Q: The target is a YdhG-like domain-containing protein from Youngiibacter: MADKPKTVEEYVEALPENARRHFMEMMAILSETAPEASISLKWGTPAFSYDRILFTVAAYKKHMNFCPTPSVISECRDELISQKVTDCALQIPYDKPIPAETVRKLAECRIKDLVENDARWM

The starting binder is a nanobody, numbered sequentially along its chain: QVQLVESGGGLVQAGGSLRLSCAASGSEPNIFWMGWYRQAPGKQRELVAAIGRSRDPDYADSVKGRFTLSRDNAKNTVYLQMNSLKPEDTAVYYCNVIGNKVYWGQGTQVTVSS

The two are predicted to dock like this:
Amino acid sequence: MADKPKTVEEYVEALPENARRHFMEMMAILSETAPEASISLKWGTPAFSYDRILFTVAAYKKHMNFCPTPSVISECRDELISQKVTDCALQIPYDKPIPAETVRKLAECRIKDLVENDARWM
Amino acid sequence: QVQLVESGGGLVQAGGSLRLSCAASGSEPNIFWMGWYRQAPGKQRELVAAIGRSRDPDYADSVKGRFTLSRDNAKNTVYLQMNSLKPEDTAVYYCNVIGNKVYWGQGTQVTVSS
């Protein structure tokens, strides 16, 4: 059985160098938008949380997925026209710069949903 | 909580050196990543160098061979030795530590004149 990371430290330590650098830059952007959020693994994935999960960042072989929830992706579709998205996530290749302003906007939308509407993670 | 004490910034001429330090103190028991980011005016904050508990430091390509990061785990302190400084290195440098949260220093200005 493959050993799965049990902590954010283990998760980060297991990343290849190119992914780790990109992931740590994402951590910086998200921590600026949610400075009081805790970080932990949720379902094996790094997550920023207030009382509820704000967003997750999952690292894959050639890209990472920033998930601010499906509803934020849907609501912000106009801002995402030039970006690769799934139903719940912005896809960020390791060989391209992080679209920081797009990430900040999505994060702010998710924070607003949680703070103003107590929106759950879906 | 974590308090970060940064020092070592300033003005130097191109080709010069600076040594930044950042000491983390407080109640966070599991600081596992420490390092430095920098932000030039109008640019995104970017990773400069960072180190985990048990591996060699990661460096941005633009600083490899010129900057050296070291960590004193007993003191929860990181040091960034910055040699062969270039005007492109001009930025505010921020100490960063990660445990159960991400913590940032206040930033220290590094200005490299040509």

A: The structures here are predicted, and every verdict on binding is computed from them rather than measured.

Q: True or false: compared with the starting nanobody, our reference, K101R with V102I in CDR3 changes binding very little.

A: True; predicted binding is similar, so the reference stays. Arginine keeps lysine's salt bridge to the target's loop residue E36 but loses the packing against it. The larger isoleucine extends valine's contact with target S31 to M27 and F48, without a net benefit.

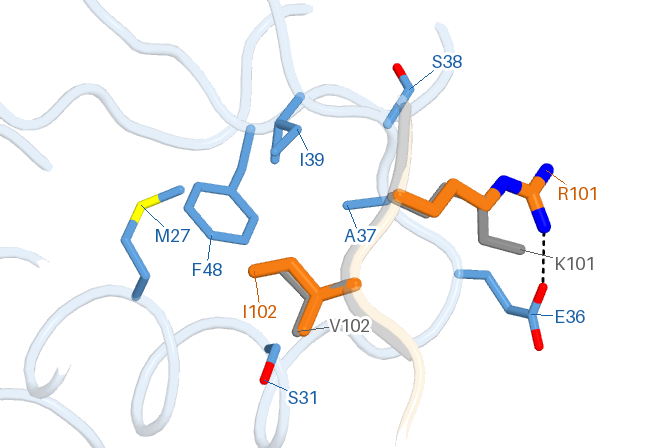
K101R and V102I near target M27, S31, E36 and F48, with old side chains gray, new ones orange and target residues blue. In every panel, a dashed line is a polar contact in that particular model; some don't hold up in repeat predictions, and the text doesn't count them.

Q: Could F32M in CDR1 with R53T in CDR2 weaken the interaction?

A: Unlikely; it should stay similar, and neither mutation is kept. Methionine covers the target's helical V8 and E9, as phenylalanine does. Threonine replaces arginine's salt bridge to E9 with hydrogen bonds, which may compensate.

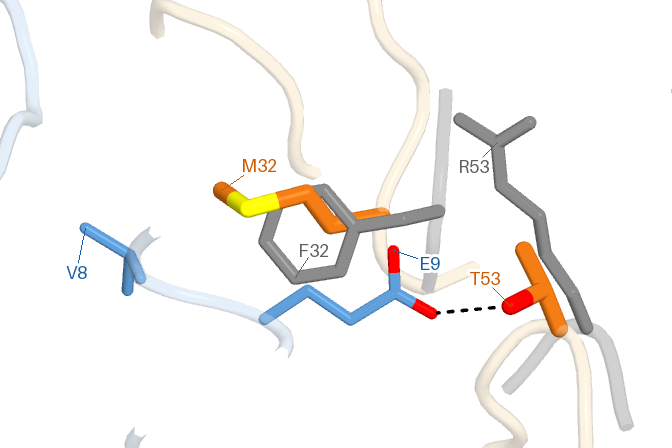
F32M and R53T beside target V8 and E9.

Q: Does D58K in CDR2 with N100L in CDR3 leave the target bound more firmly?

A: No, far less firmly by prediction, and the pair is dropped. In the reference, D58 forms a salt bridge with target R20, and N100 makes a backbone hydrogen bond with target I39. The variant has no reliable modelled placement. Lysine near the target's arginines could be repelled, but this round cannot separate the mutations.

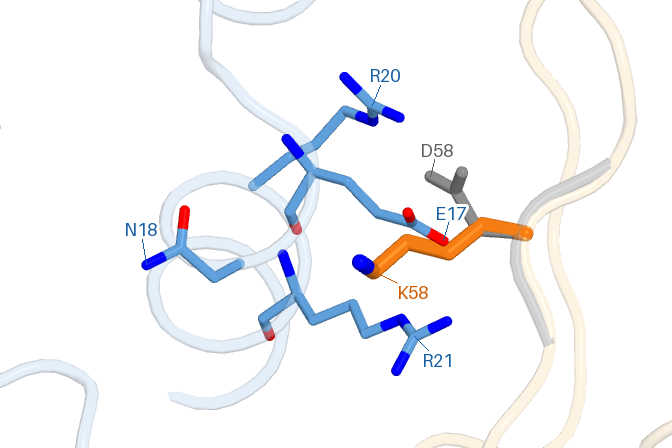
D58K near target E17, R20 and R21, with the variant laid onto the earlier pose.

Q: True or false: F32P makes little difference to binding.

A: True in the prediction, so F32 stays. Proline touches target E9 but gives up V8, and the binder's R53 loses its salt bridge. The binder's W33, I98 and G99 all gain contact with E9, perhaps offsetting those losses.

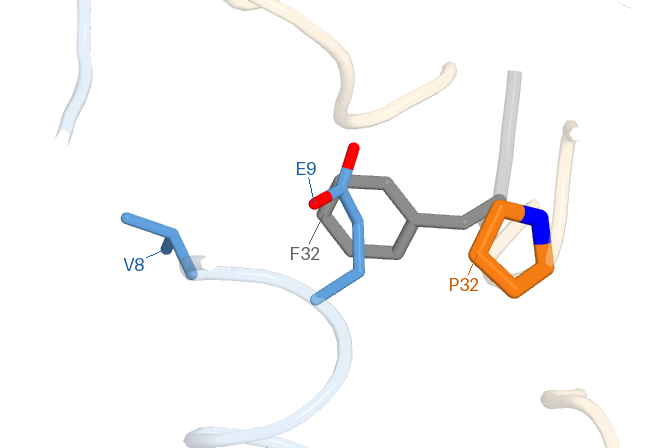
F32P beside target V8 and E9.

Q: Could N100W loosen the nanobody's hold?

A: Unlikely; the expected hold is similar, and the reference stands. Tryptophan adds packing on S38 in a target strand and keeps the hydrogen bond to I39. That bond joins two backbones, so it needs no particular side chain.

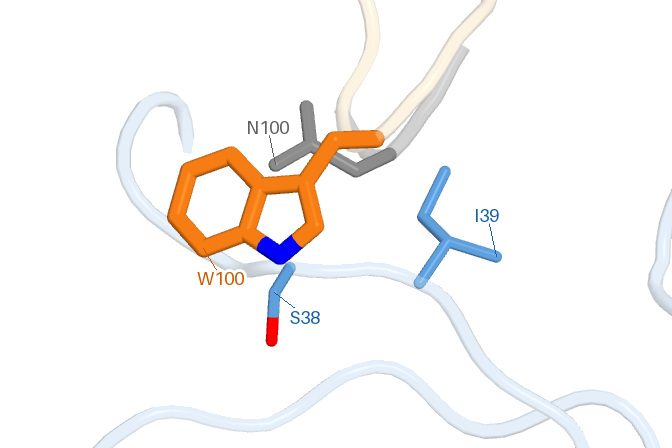
N100W beside target S38 and I39.

Q: Do G52D and R55Q, both in CDR2, make binding firmer?

A: No, it is predicted to be weaker, so both are discarded. Where glycine only grazes target E13, aspartate forms a salt bridge with target R20, but the binder's D58 loses its own bridge to that arginine. Glutamine makes no consistent contact, forfeiting R55's salt bridge and hydrogen bond with E13. The pair seems to give up more than it gains.

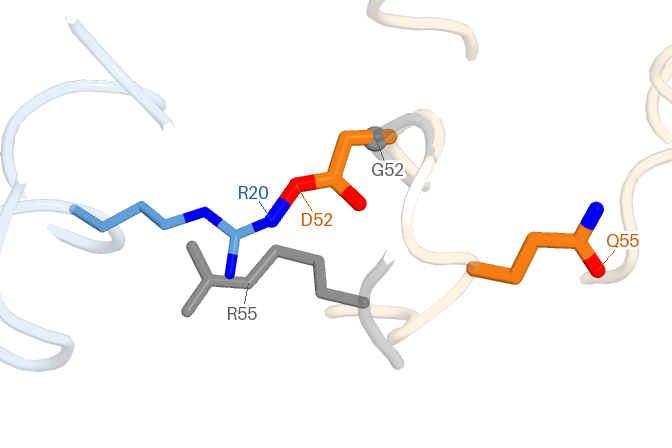
G52D and R55Q with target R20, the old binder laid onto the new pose.

Q: True or false: N100Y leaves binding much as it is in the reference.

A: True, as modelled, and it is not adopted. Like tryptophan, tyrosine rests on target S38 and preserves the backbone bond to I39. An aromatic ring here appears to add little.

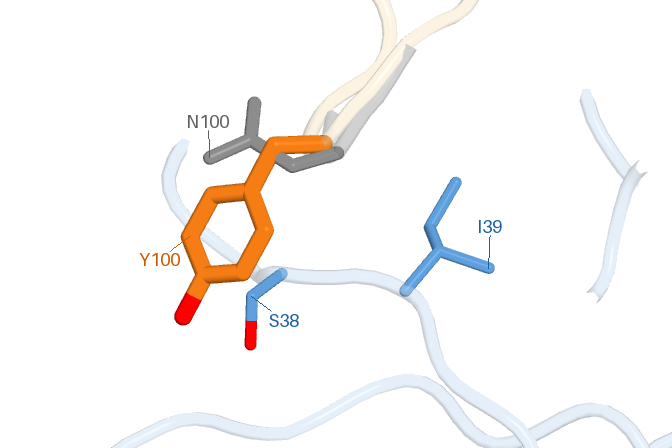
N100Y beside target S38 and I39.

Q: Could R53L weaken the interaction?

A: Yes, it likely weakens it greatly, so R53 stays. Leucine still lies against target E9 but cannot form arginine's salt bridge. Since the T53 and P32 variants lose that bridge harmlessly, the trouble may be a greasy side chain against a carboxylate with no new hydrogen bond to compensate.

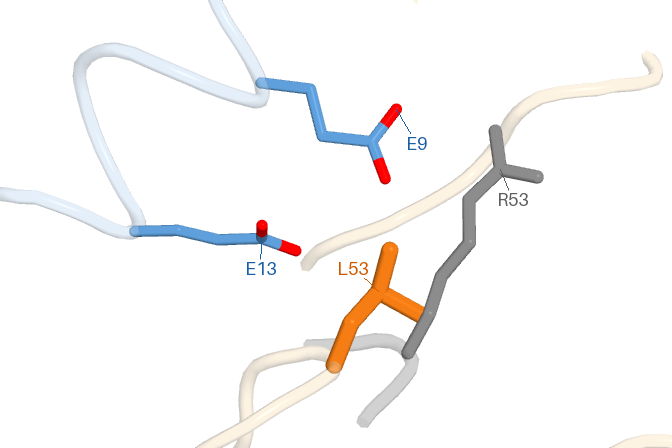
R53L beside target E9 and E13.

Q: Is the target held more firmly with F32L?

A: No, less firmly in the prediction, and F32 remains. Leucine keeps the contact with target E9 but loses V8. Less hydrophobic coverage may contribute, though proline also loses V8 without a penalty, so that is not the whole explanation.

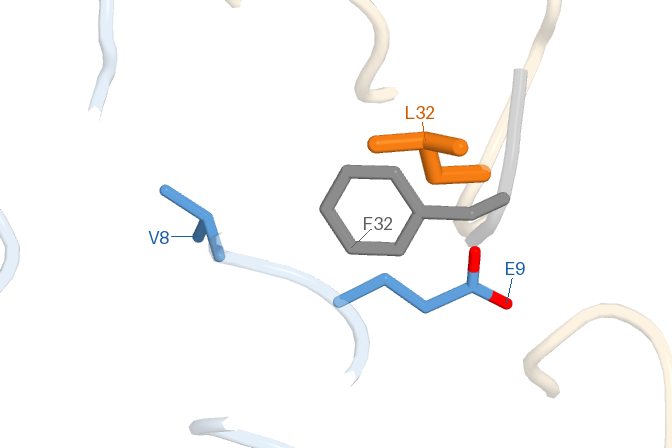
F32L beside target V8 and E9.

Q: True or false: G52M has little effect on binding.

A: True; computed binding is about level, and the reference is unchanged. Methionine reaches target V12 and E13, filling space that glycine leaves empty. Meanwhile the binder's W33 loses V12, and its Y37 loses a hydrogen bond to the backbone of target M24, so gains and losses may cancel.

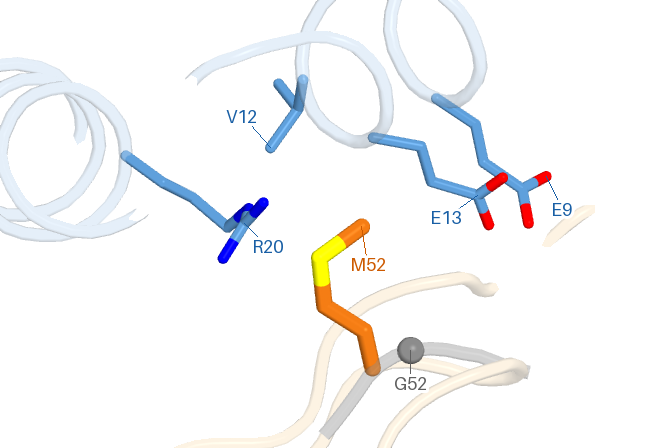
G52M among target E9, V12, E13 and R20.

Q: Could Y59G in CDR2 weaken binding?

A: Yes, it likely does, and it is set aside. Tyrosine's backbone hydrogen-bonds to target R21, whereas glycine hardly meets it. The binder's L47 also loses R21, and its Y37 and I98 lose contacts with target M24. Removing the ring and freeing the backbone may unsettle this side of the nanobody.

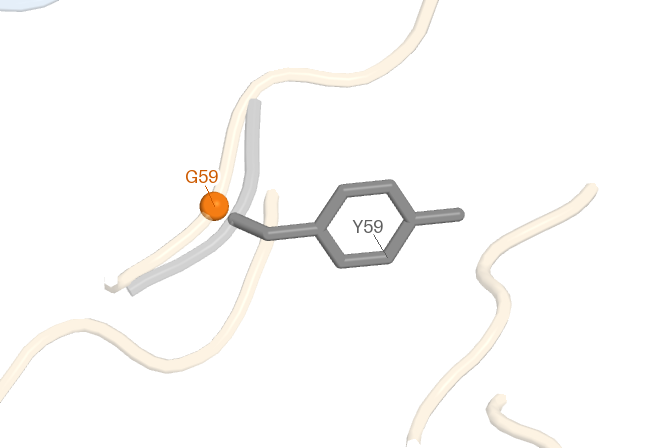
Y59G, with the old binder laid onto the new pose and no target residue close enough to draw.

Q: Does F32W with N100S give a firmer hold than the reference?

A: Yes, the predicted hold is firmer, and this becomes the reference. Tryptophan keeps phenylalanine's contacts with target V8 and E9 and adds V12, while the binder's W33 takes over from its I98 against target M24. Serine preserves the backbone bond to target I39. The broad ring covering both valines is a plausible cause, but neither mutation is tested alone.

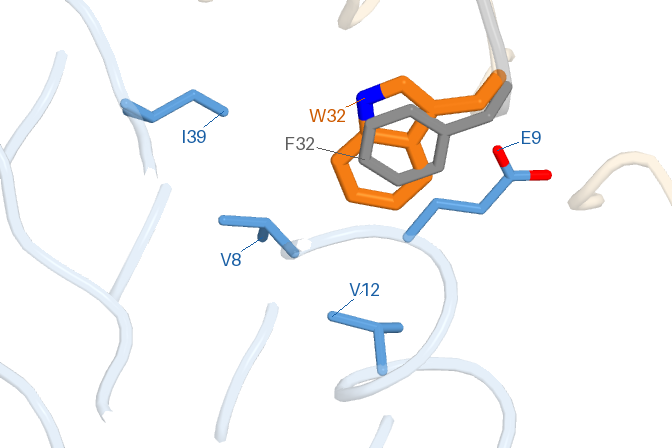
F32W with target V8, E9, V12 and I39.

Q: True or false: against this new reference, R53K with K101Y changes binding very little.

A: True, by prediction, and neither is carried forward. Lysine at 53 only brushes target E9 and E13, losing the salt bridge but keeping a positive charge near them. Tyrosine at 101 trades a salt bridge with target E36 for packing along E36, A37 and S38. Neither bridge appears indispensable.

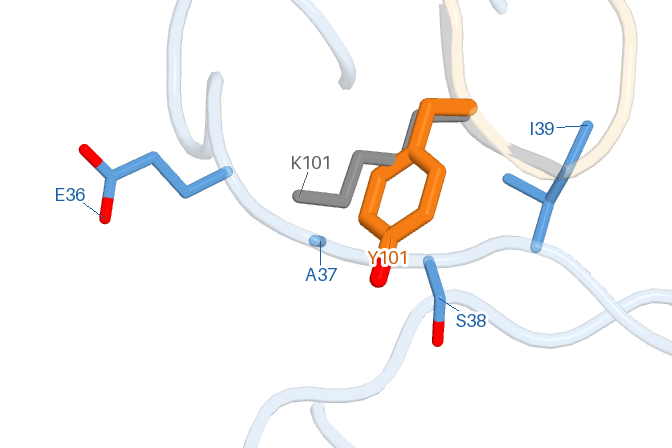
K101Y beside target E36, A37, S38 and I39.

Q: Could S100L weaken the interaction?

A: Unlikely; it should stay similar, so serine remains. Leucine makes the same backbone bond to target I39. Its harmlessness here points to D58K as the likelier problem in the earlier D58K and N100L pair, although the background differs.

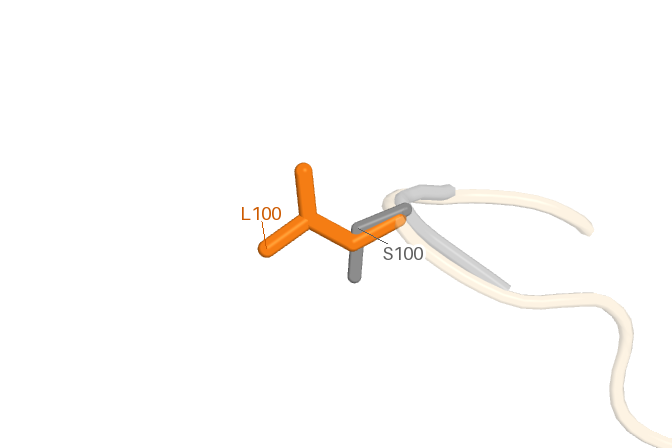
S100L, with no target residue close enough to draw.

Q: Do S54T and Y59F in CDR2 tighten binding?

A: No, it is expected to be just as firm, and the reference stands. Threonine loses the hydrogen bond that serine makes to target E13 in this reference. Phenylalanine's backbone bonds to target R21, which Y59 now only skims. Tyrosine's hydroxyl therefore seems dispensable.

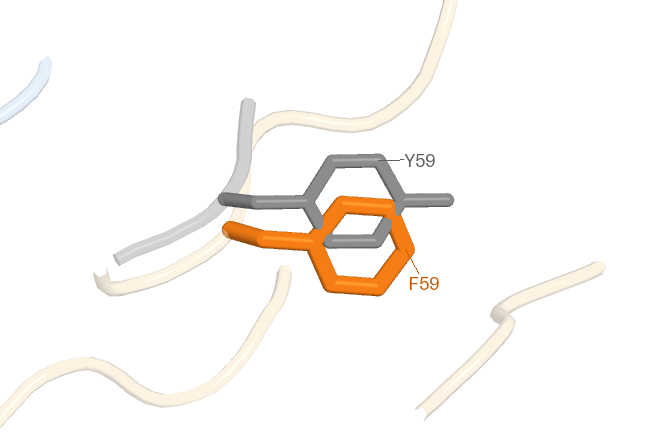
Y59F, with no target residue close enough to draw.

Q: True or false: K101W with V102Y barely alters binding.

A: False; predicted binding deteriorates sharply, and both are dropped. Tryptophan exchanges the salt bridge to target E36 for packing on E36, A37 and S38, much as the tolerated Y101 does. Tyrosine at 102 keeps target S31 and adds M27 and I39. The contacts do not explain the decline, though two bulky neighbors might strain CDR3.

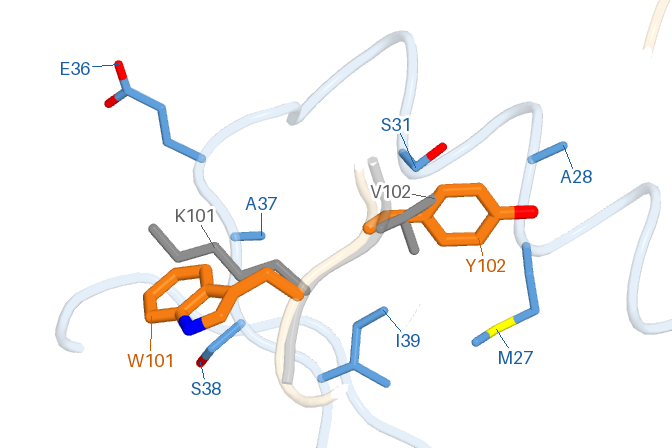
K101W and V102Y near target M27, S31, E36, A37, S38 and I39.

Q: Could W33Y in CDR1 with I98E in CDR3 weaken the interaction?

A: Yes, it likely weakens it severely, so the reference stays. W33 spans target V12, R20 and M24, but tyrosine retains only M24. Isoleucine lightly touches target M24 and I39, while glutamate just grazes M27. Both the smaller ring and a charge in these hydrophobic surroundings could be costly.

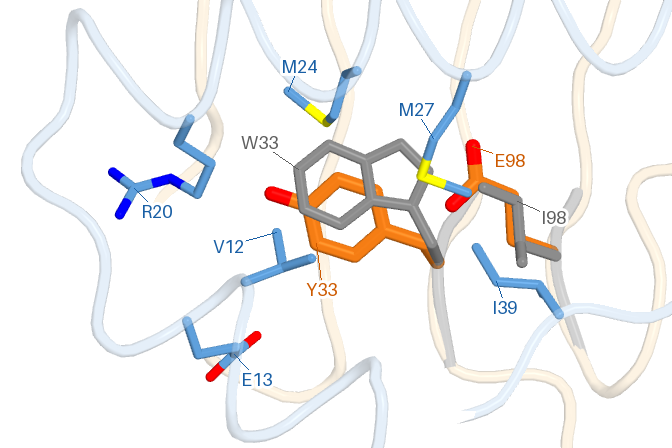
W33Y and I98E among target V12, R20, M24, M27 and I39.

Q: Does G52L leave the target bound more firmly?

A: Yes, more firmly in the prediction, and it is kept. Leucine lies against target E13 and R20, presumably on their hydrocarbon stems, where glycine offers almost nothing. This comes despite the binder's W33 losing V12 and R20, and its Y37 losing the bond to M24. Leucine's branched shape may fit better than methionine, though that was tried on the earlier reference.

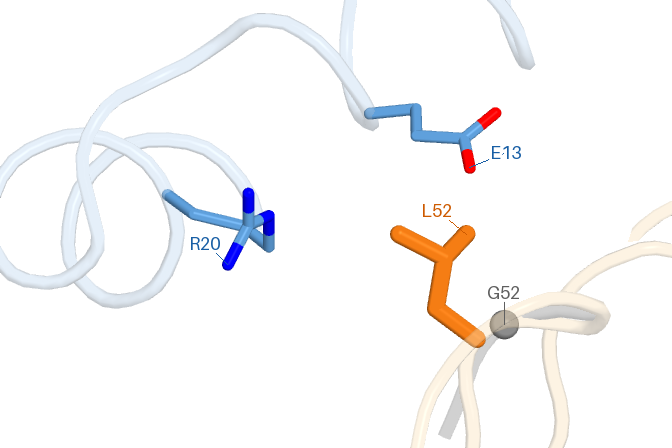
G52L beside target E13 and R20.

Q: Which design is best overall?

A: The one carrying F32W, G52L and N100S, which has a confidently modelled interface and is predicted to bind far better than the start: QVQLVESGGGLVQAGGSLRLSCAASGSEPNIWWMGWYRQAPGKQRELVAAILRSRDPDYADSVKGRFTLSRDNAKNTVYLQMNSLKPEDTAVYYCNVIGSKVYWGQGTQVTVSS

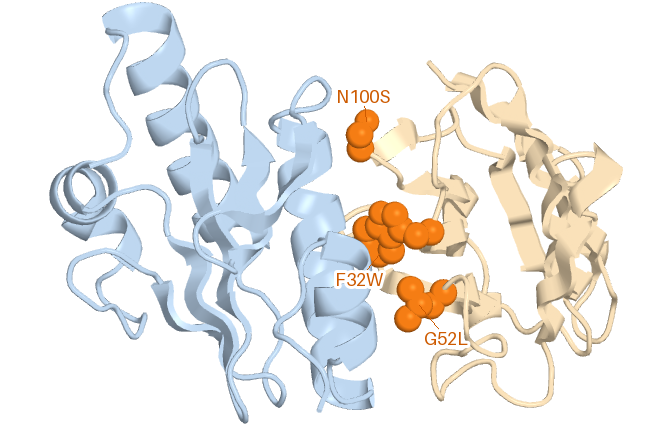
The final complex, with the target pale blue, the binder pale orange and side chains that differ from the start as orange spheres.

Q: What does this target want from a binder?

A: The predictions favor hydrophobic cover for its helices, edged with complementary charges. On the binder, that means tryptophan at 32 over target V8, E9 and V12, tryptophan at 33 against M24, and leucine at 52 against E13 and R20. Position 53 suits a positive or hydrogen-bonding side chain near target E9. The best design also keeps R55 by target E13, D58 paired with R21, and a ring at 59.

The framework contributes too, with Y37 and W104 on target A28, L47 on E25, and R45 paired with E32, though none of these is varied. Binder position 100 bonds to target I39 through its backbone and accepts small or large side chains.

The predictions disfavor leucine at 32 or 53 and glycine at 59. They also disfavor G52D with R55Q, K101W with V102Y, W33Y with I98E, and probably a positive charge at 58. Extra contacts alone often bring no predicted gain.